# Side-chain swaps in a nanobody against a Nitrospirota aspartyl protease

The target is a retroviral-type aspartyl protease from a Nitrospirota bacterium, and the sequence used may be one domain of a larger protein. The site combines a loop, the exposed faces of neighbouring strands and a strand edge.

Target sequence: MSTFTTRIRVSYPARPSASREIELVVDTGATLTKLPSELLADLGITPTSKKQMVLADSSIITREAGHAWIAIDGTADLVPVSFGARGEPPLLGATALEILGFVVDPIDQKLVPRPLRDK

The binder is a nanobody (VHH) of 116 residues.

Starting sequence: QVQLQESGGGLVQAGGSLRLSCAASGNTSSIAILGWYRQAPGKEREFVAGIVAGFTDYADSVKGRFTISRDNAKNTVYLQMNSLKPEDTAVYYCAALLHRSTHYYWGQGTQVTVSS

A model of the two together, with the target as the first chain:
């Protein structure tokens, strides 16, 4: 199993026509999509909450969170995001994949659309 | 498939007000973003205002003068336009984006003309 990147467009929730493109690693182990704080600030996205996160070394940090309009190919929606510190790699997390209706194909290293579950 | 119907356009003197309405029908439960765009003669269509959930945004040229609001029970979005200027003259279009889609649905447009 290897990691792969994908390209997404990010915009302020009410103005999807003014977007920025970013390439990031798809990480189904991350609950929230993590985006660079400077990118989010440039788009006018401000934090609306704080979330506790468990890091790989079992430490706990508090991280700011908000919402962004995220588009992948022909699919877009409102997605909760966390604000990544300078130097942290951005990640496309599990919640974004579920909201946008994608699953990971680990063999072909790509996102594959799937219908929403009504359960 | 969503249908959008604008109303409320017209002729108004500078400094006046108008309220535009856009009624949505069809698959309205799938609408995520509702917004207003405008196109003046010889110019490209430009963003005016948008609303999704509790988030709103406005073009810099209309901030403080225009207010977008949404009545979910009527599937209607409004644009209250105050302190109108001649440069606000344009055809105003209602726009919708659905959840999990990048395809814009557009209304037919309504003309707003602001005379000096």
């Amino acid at each position: 199993m290897s990691t792969f990147t994908t390209r997404i467009r990010v915009s302020y929730p009410a103005r999807p026509s003014a977007s920025r493109e970013i390439e990031l690693v798809v990480d189904t182990g991350a609950t929230l999509t993590k985006l660079p704080s400077e990118l989010l600030a440039d788009l006018g996205i401000t934090p609306t909450s704080k979330k506790q996160m468990v890091l790989a070394d079992s430490s706990i940090i508090t991280r700011e969170a908000g919402h962004a309009w995220i588009a992948i190919d022909g699919t877009a929606d409102l997605v909760p995001v966390s604000f990544g510190a300078r130097g942290e790699p951005p990640l496309l997390g599990a919640t974004a994949l579920e909201i946008l209706g994608f699953v990971v194909d680990p063999i072909d290293q790509k996102l594959v659309p799937r219908p929403l579950r009504d359960k | 498939q969503v249908q959008l119907q604008e109303s409320g356009g017209g002729l108004v003197q500078a400094g006046g007000s108008l309220r535009l309405s856009c009624a949505a029908s069809g698959n309205t439960s799938s609408i995520a973003i509702l917004g207003w765009y405008r196109q003046a003669p010889g110019k490209e269509r430009e963003f005016v205002a948008g609303i999704v959930a509790g988030f709103t945004d406005y073009a810099d040229s209309v901030k403080g003068r225009f207010t977008i609001s949404r009545d979910n029970a009527k599937n209607t979005v409004y644009l209250q336009m105050n302190s109108l200027k001649p440069e606000d003259t344009a055809v105003y279009y209602c726009a919708a984006l659905l959840h999990r889609s990048t395809h814009y649905y557009w209304g037919q447009g309504t003309q707003v003309t602001v005379s000096s």

Residues are numbered sequentially along each chain, not by an antibody scheme. Nothing here has been tested in the laboratory: structures and binding effects alike are computed. Each design applies one or more swaps to the running best and is compared with it.

On the target, the loop runs from Tyr12 to Ser17, the strand faces carry His67, Trp69 and Leu78, and the edge follows a turn at Gly74 through Thr75, Ala76 and Asp77. The starting nanobody sets CDR2 against the loop, CDR1 against Trp69 and CDR3 along the edge.

## The target's Tyr12–Ser17 loop

The first design carries Asp57Leu in CDR2, and predicted binding is much weaker. The binder's Asp57 lies against the target's Tyr12 and forms a salt bridge with its Arg15. With leucine, the nanobody has no reliable placement on the target. Leucine could in principle cover an aromatic ring, but it cannot pair with a positive charge, so loss of the salt bridge is the likely cause.

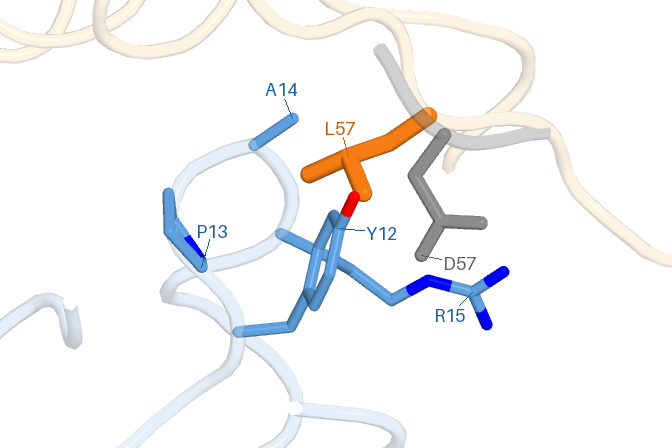
Asp57Leu, overlaid on the earlier pose beside the target's Tyr12 and Arg15, with the old side chain gray, the new one orange and target residues blue. Only one of the repeated predictions is pictured each time, with dashes for its possible hydrogen bonds; the text goes by what most predictions agree on, which may be fewer bonds.

Ile33Val, Tyr58Phe and Tyr104Asn together leave predicted binding about the same, and the starting sequence remains the running best. In CDR1, valine keeps isoleucine's contacts with the target's Pro16 and Trp69. In CDR2, the backbone hydrogen bond from residue 58 to the target's Arg15 gives way to a faint contact. In CDR3, Tyr104 only grazes the target's Pro16 and Ser17, and asparagine finds no lasting partner. The set is tolerated, although small opposing effects could be cancelling.

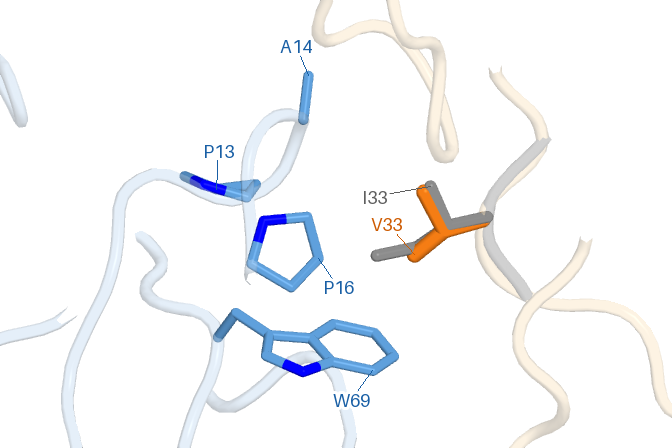
Ile33Val with the target's Pro13, Ala14, Pro16 and Trp69.

With Phe55Pro in CDR2, predicted binding is weaker. The phenylalanine ring rests on the target's Tyr12, Pro13 and His67, a cluster of rings well suited to a broad, flat partner. Proline merely brushes Tyr12 and Ala14. It probably covers too little of this patch, and it may also constrain the CDR2 backbone.

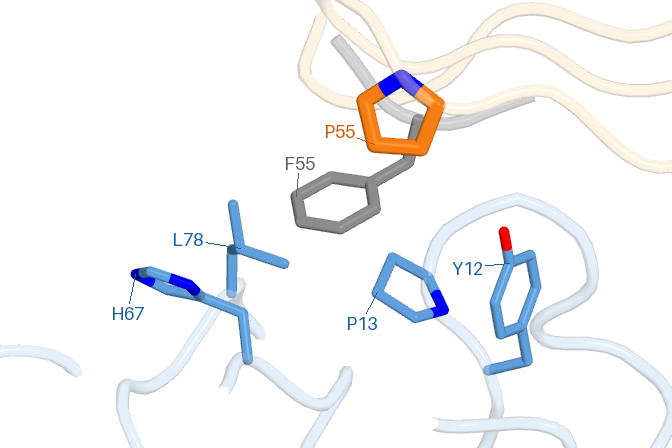
Phe55Pro with the target's Tyr12, Pro13, His67 and Leu78.

## CDR3 along the strand edge

His99Arg also weakens predicted binding. The binder's His99 sits against the target's Asp77 and hydrogen bonds to it. Arginine stays in contact but makes neither that bond nor a salt bridge. An opposite charge is evidently not enough, and the compact histidine ring probably places its polar group better than the long, flexible arginine does.

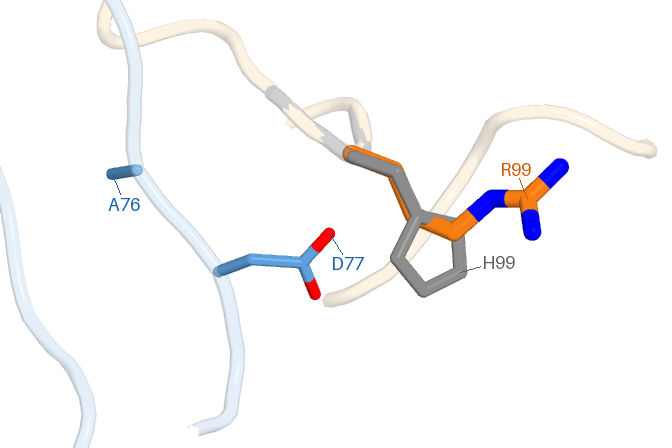
His99Arg beside the target's Ala76 and Asp77.

At the next position, Arg100Gly gives stronger predicted binding and becomes the running best. The binder's Arg100 reaches across the target's Thr75, Leu100 and Leu116 and hydrogen bonds to the backbone of its Glu98 and Ile99. Its own backbone bonds to the target's Ala76 and Asp77. In this design, glycine retains just the main-chain pairing with Ala76.

The lost contacts do not explain the gain. One possibility is that holding a long, charged side chain there costs more than it returns, while glycine lets CDR3 settle more easily against the strand.

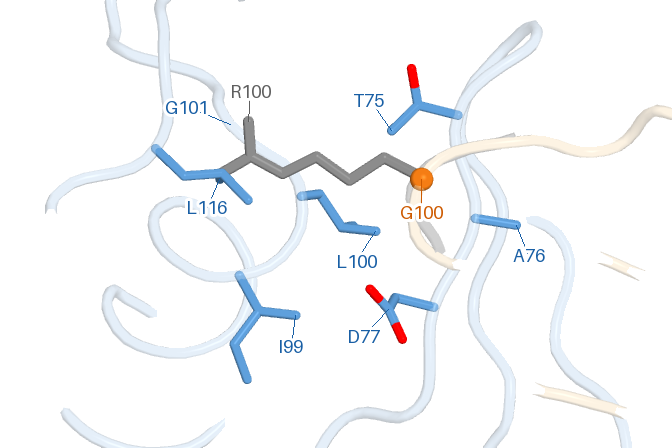
Arg100Gly with the target's Thr75, Ala76, Asp77, Ile99, Leu100 and Leu116.

## The patch around the target's Trp69

The next design combines Ile33Val, Val52Leu and Leu97Tyr. Predicted binding is stronger, and all three swaps are carried forward. Val33 keeps the contacts with the target's Pro16 and Trp69 and adds Ala14. In CDR2, Val52 touches the target's Pro13 and Ala14, whereas the longer leucine spans Pro13, Trp69 and Leu78. In CDR3, Leu97 meets both Pro16 and Trp69, while tyrosine here rests on Pro16. The unchanged Thr102 also gains a hydrogen bond to the backbone of the target's Gly74.

A better overall fit to this largely nonpolar surface is plausible, but the comparison cannot assign the gain to any one swap.

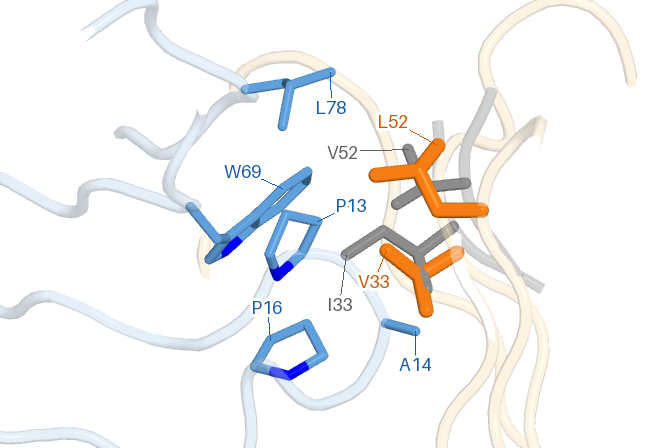
Ile33Val and Val52Leu with the target's Pro13, Ala14, Pro16, Trp69 and Leu78.

Leu52Ala makes little difference to predicted binding, so leucine stays. Alanine gives up the contacts with the target's Trp69 and Leu78 and only skims Pro13 and Ala14. The extra reach of leucine therefore seems to contribute little by itself, however well it appears to fill the space.

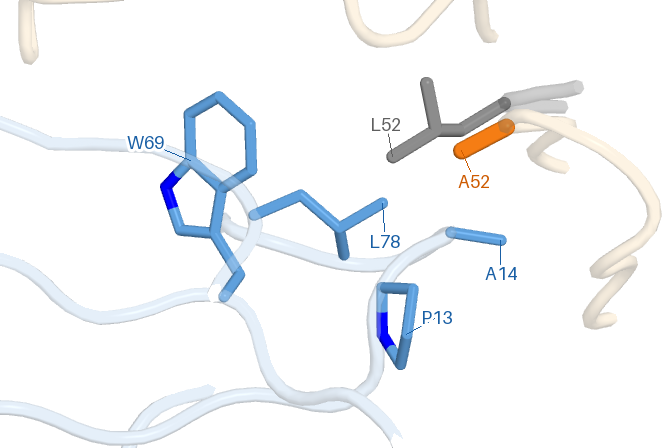
Leu52Ala with the target's Pro13, Ala14, Trp69 and Leu78.

Predicted binding is much weaker with Leu52Tyr. Leucine fits among the target's Pro13, Trp69 and Leu78, but the tyrosine design yields no dependable pose. Taken with the alanine result, this suggests a space that can be left partly empty but cannot take a large, rigid ring with a polar tip.

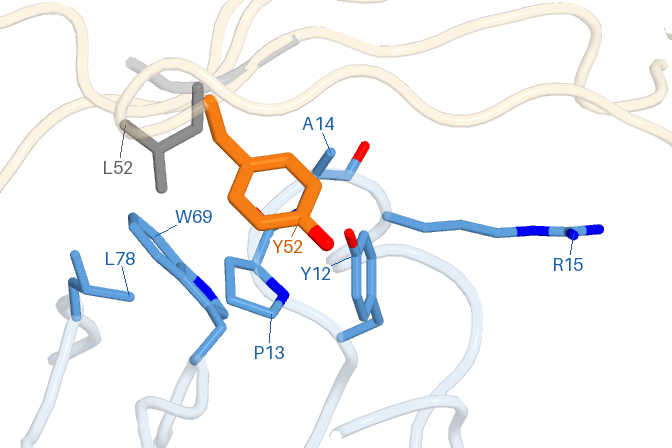
Leu52Tyr, overlaid on the earlier pose, with the target's Pro13, Ala14, Trp69 and Leu78.

## Across the CDR loops

Phe55Tyr, Gly100Asp and Thr102Ser, made together, weaken predicted binding sharply. In the running best, Phe55 covers the target's Tyr12, Pro13 and His67, and Gly100 pairs with the backbone of Ala76. Thr102 lies on the target's Gly74 and Thr75 and hydrogen bonds to the Gly74 backbone. The new design cannot be placed with confidence. The swaps at 55 and 102 merely add a hydroxyl and remove a methyl, whereas aspartate brings a negative charge near the target's Asp77. That makes it a suspect, but this design does not separate the three.

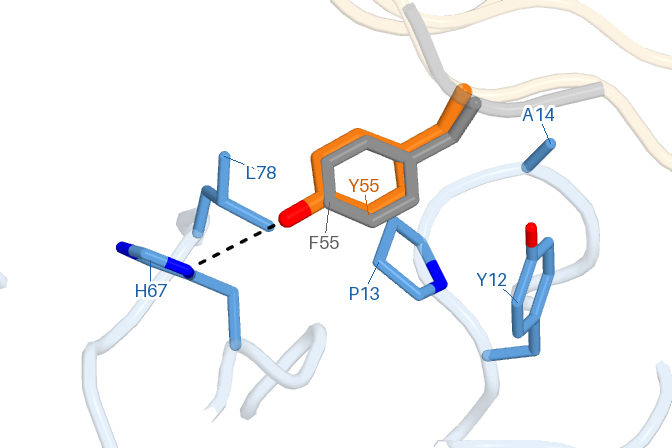
Phe55Tyr with the target's Tyr12, Pro13, His67 and Leu78.

For Asp57Pro, Gly100Tyr and Tyr104Trp, predicted binding is again much weaker. No credible pose remains to show the new contacts. Proline removes the charge that pairs with the target's Arg15, tyrosine adds bulk where the binder's backbone meets Ala76, and tryptophan enlarges a residue lying against Ser17. Given the result with Asp57Leu, the missing salt bridge could be sufficient, though the other swaps may contribute.

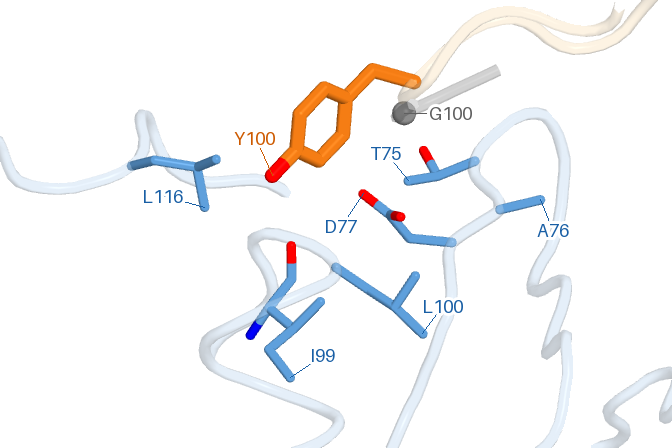
Gly100Tyr, overlaid on the earlier pose, with the target's Thr75, Ala76, Asp77, Leu100 and Leu116.

Val33Ile restores the original CDR1 residue, with essentially no change in predicted binding, and the running best keeps valine. Both side chains contact the target's Ala14, Pro16 and Trp69, so either branched aliphatic residue appears to suit this spot. Since reversing Ile33Val and trimming Leu52 each cost little, Leu97Tyr becomes a candidate for the earlier gain, although it is never tested alone.

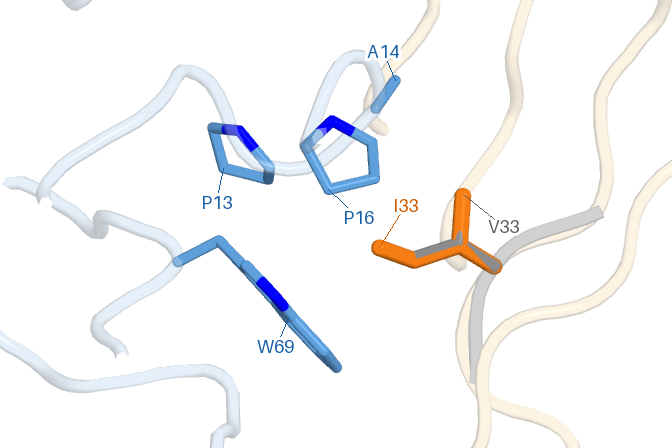
Val33Ile with the target's Pro13, Ala14, Pro16 and Trp69.

## The CDR2 strands and their neighbours

Gly50Asn, at the base of CDR2, makes predicted binding much weaker. The binder's Gly50 has only a glancing contact with the target's Ala14, and with asparagine the complex has no well-defined arrangement. Glycine probably matters for the room it leaves, since a side chain here could obstruct the target's loop as it lies against the nanobody. A position with hardly any contact is not necessarily free to vary.

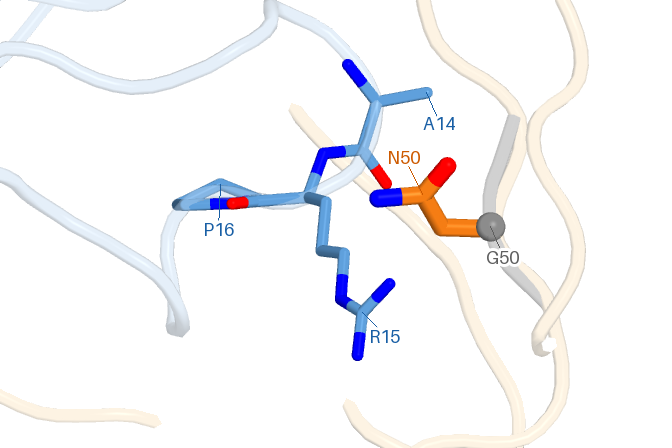
Gly50Asn, overlaid on the earlier pose, with the target's Ala14, Arg15 and Pro16.

A design with Gly50Thr, Leu52Ile and Ser101Asp likewise shows far weaker predicted binding. Its position on the target is uncertain. Threonine occupies the space beside the target's Ala14, and isoleucine shifts the branch point of the side chain facing Pro13, Trp69 and Leu78. Aspartate adds charge where the binder's Ser101 pairs with the backbone of the target's Ala76. Crowding at position 50 would agree with the asparagine result, but none of these swaps is isolated.

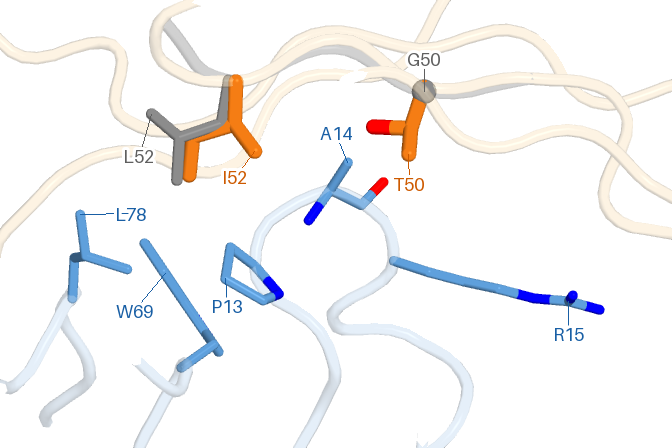
Leu52Ile and Gly50Thr, overlaid on the earlier pose, with the target's Pro13, Ala14, Arg15, Trp69 and Leu78.

Ile51Leu, Thr56Gly and Ser101Arg together give much weaker predicted binding. Before the swaps, Ile51 is only just in contact with the target's Ala14, Thr56 makes a backbone hydrogen bond to Tyr12, and Ser101 makes one to Ala76. Afterwards there is no trustworthy pose. Backbone bonds can in principle survive a change of side chain, so the cause is unclear. Glycine may loosen CDR2, or arginine may fit poorly at the strand edge.

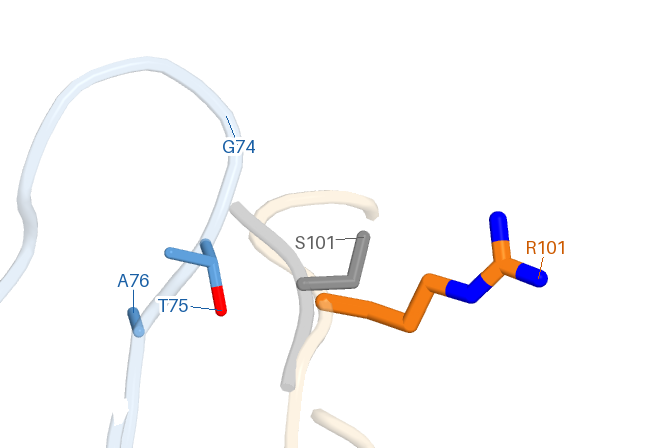
Ser101Arg with the target's Gly74, Thr75 and Ala76.

With Phe55Ile alone, predicted binding is weaker. Isoleucine keeps the contacts with the target's Tyr12 and Pro13 but does not reach His67. Proline also loses that contact, so both single swaps suggest that nonpolar character is insufficient and that the breadth of the phenyl ring matters.

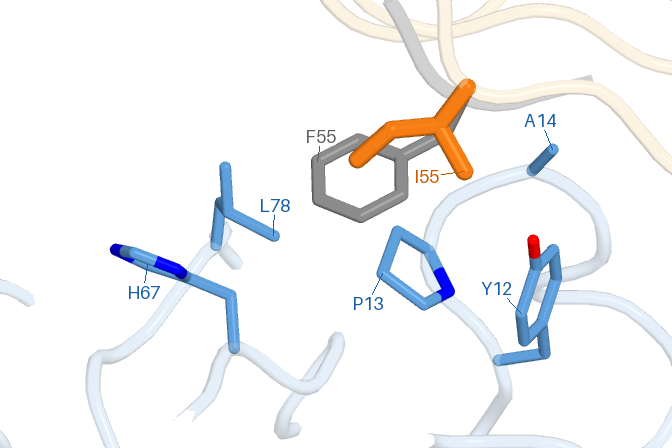
Phe55Ile with the target's Tyr12, Pro13, His67 and Leu78.

## CDR3 and its flank

Gly100Asp, now on its own, greatly weakens predicted binding. Glycine's main-chain pairing with the target's Ala76 disappears, and aspartate makes only marginal contact with Gly74. The binder's Ser101 also loses its backbone bond to Ala76, while His99 takes up such a bond and stops resting on Asp77. Further away, contact with the target's Leu78 passes from Leu52 to Phe55, and Tyr58 gains a backbone hydrogen bond to Arg15.

CDR3 thus appears to slip along the strand. Repulsion from the target's Asp77 is a reasonable explanation, since the larger but positive arginine preserves the pairing. This swap could by itself account for the loss in the earlier design that included it.

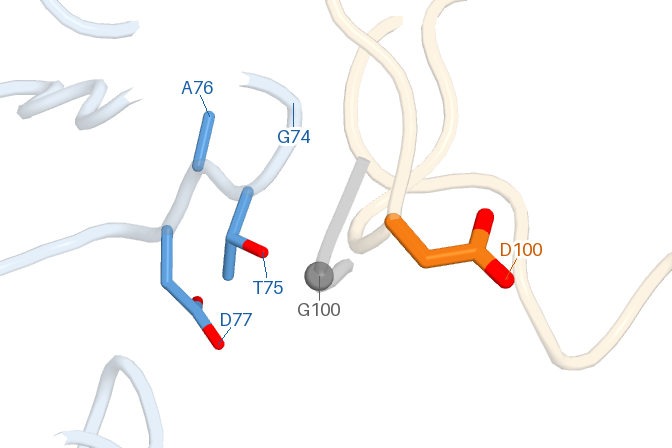
Gly100Asp with the target's Gly74, Thr75, Ala76 and Asp77.

Tyr104Thr strengthens predicted binding and becomes the running best. The binder's Tyr104 lies against the target's Ser17, whereas threonine has no persistent contact with the target, so no new interaction at this position explains the gain. Removing the ring may give the target's loop more room or alter how CDR3 sits. Asparagine brings no net gain here, but it is tested with other swaps and in an earlier background, so a general preference for small residues remains uncertain.

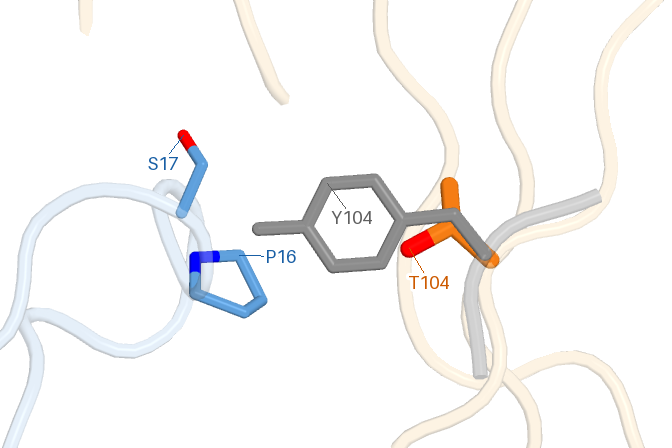
Tyr104Thr beside the target's Pro16 and Ser17.

## The whole interface

The best design overall carries Ile33Val, Val52Leu, Leu97Tyr, Arg100Gly and Tyr104Thr.

Final sequence: QVQLQESGGGLVQAGGSLRLSCAASGNTSSIAVLGWYRQAPGKEREFVAGILAGFTDYADSVKGRFTISRDNAKNTVYLQMNSLKPEDTAVYYCAAYLHGSTHTYWGQGTQVTVSS

Its predicted binding is much stronger than that of the starting nanobody, and its interface is modelled with confidence. In this complex, Tyr97 contacts both Pro16 and Trp69 of the target, and the backbone of Gly100 bonds to Thr75, Ala76 and Asp77. The framework also takes part, with Tyr37 hydrogen bonded to the target's Ser17 and Phe47 against its Arg15.

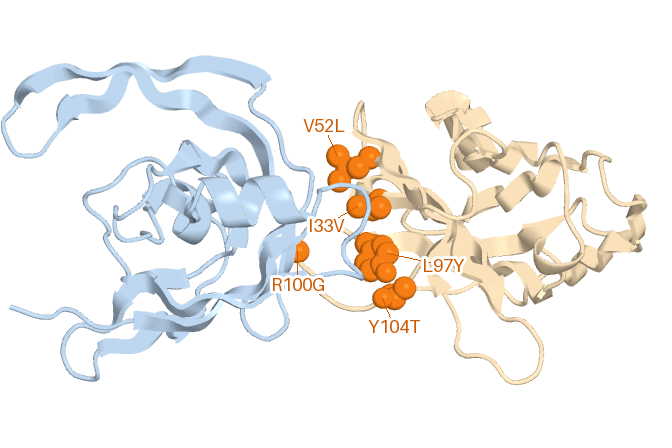
The final complex, with the target pale blue, the binder pale orange and side chains that differ from the start shown as orange spheres.

Against the target's loop, the predictions favor aspartate at binder position 57 to pair with Arg15, phenylalanine at 55 to cover Tyr12, Pro13 and His67, and glycine at 50 beside Ala14. Around the target's Pro16 and Trp69, they favor nonpolar contact with some latitude: valine or isoleucine at 33, and a small or medium aliphatic residue such as alanine or leucine at 52. Tyrosine at 97 is supported only as part of a combination.

Along the strand edge, they favor histidine at binder position 99 to hydrogen bond with the target's Asp77, and glycine at 100, with Ser101 and Thr102 continuing the backbone pairing to Ala76 and Gly74. On the flank, threonine is preferred to tyrosine at 104. The changes to avoid, by these predictions, are removing the charge at 57, replacing the phenyl ring at 55 with a smaller aliphatic group, adding a side chain at 50, and placing tyrosine at 52, arginine at 99 or aspartate at 100.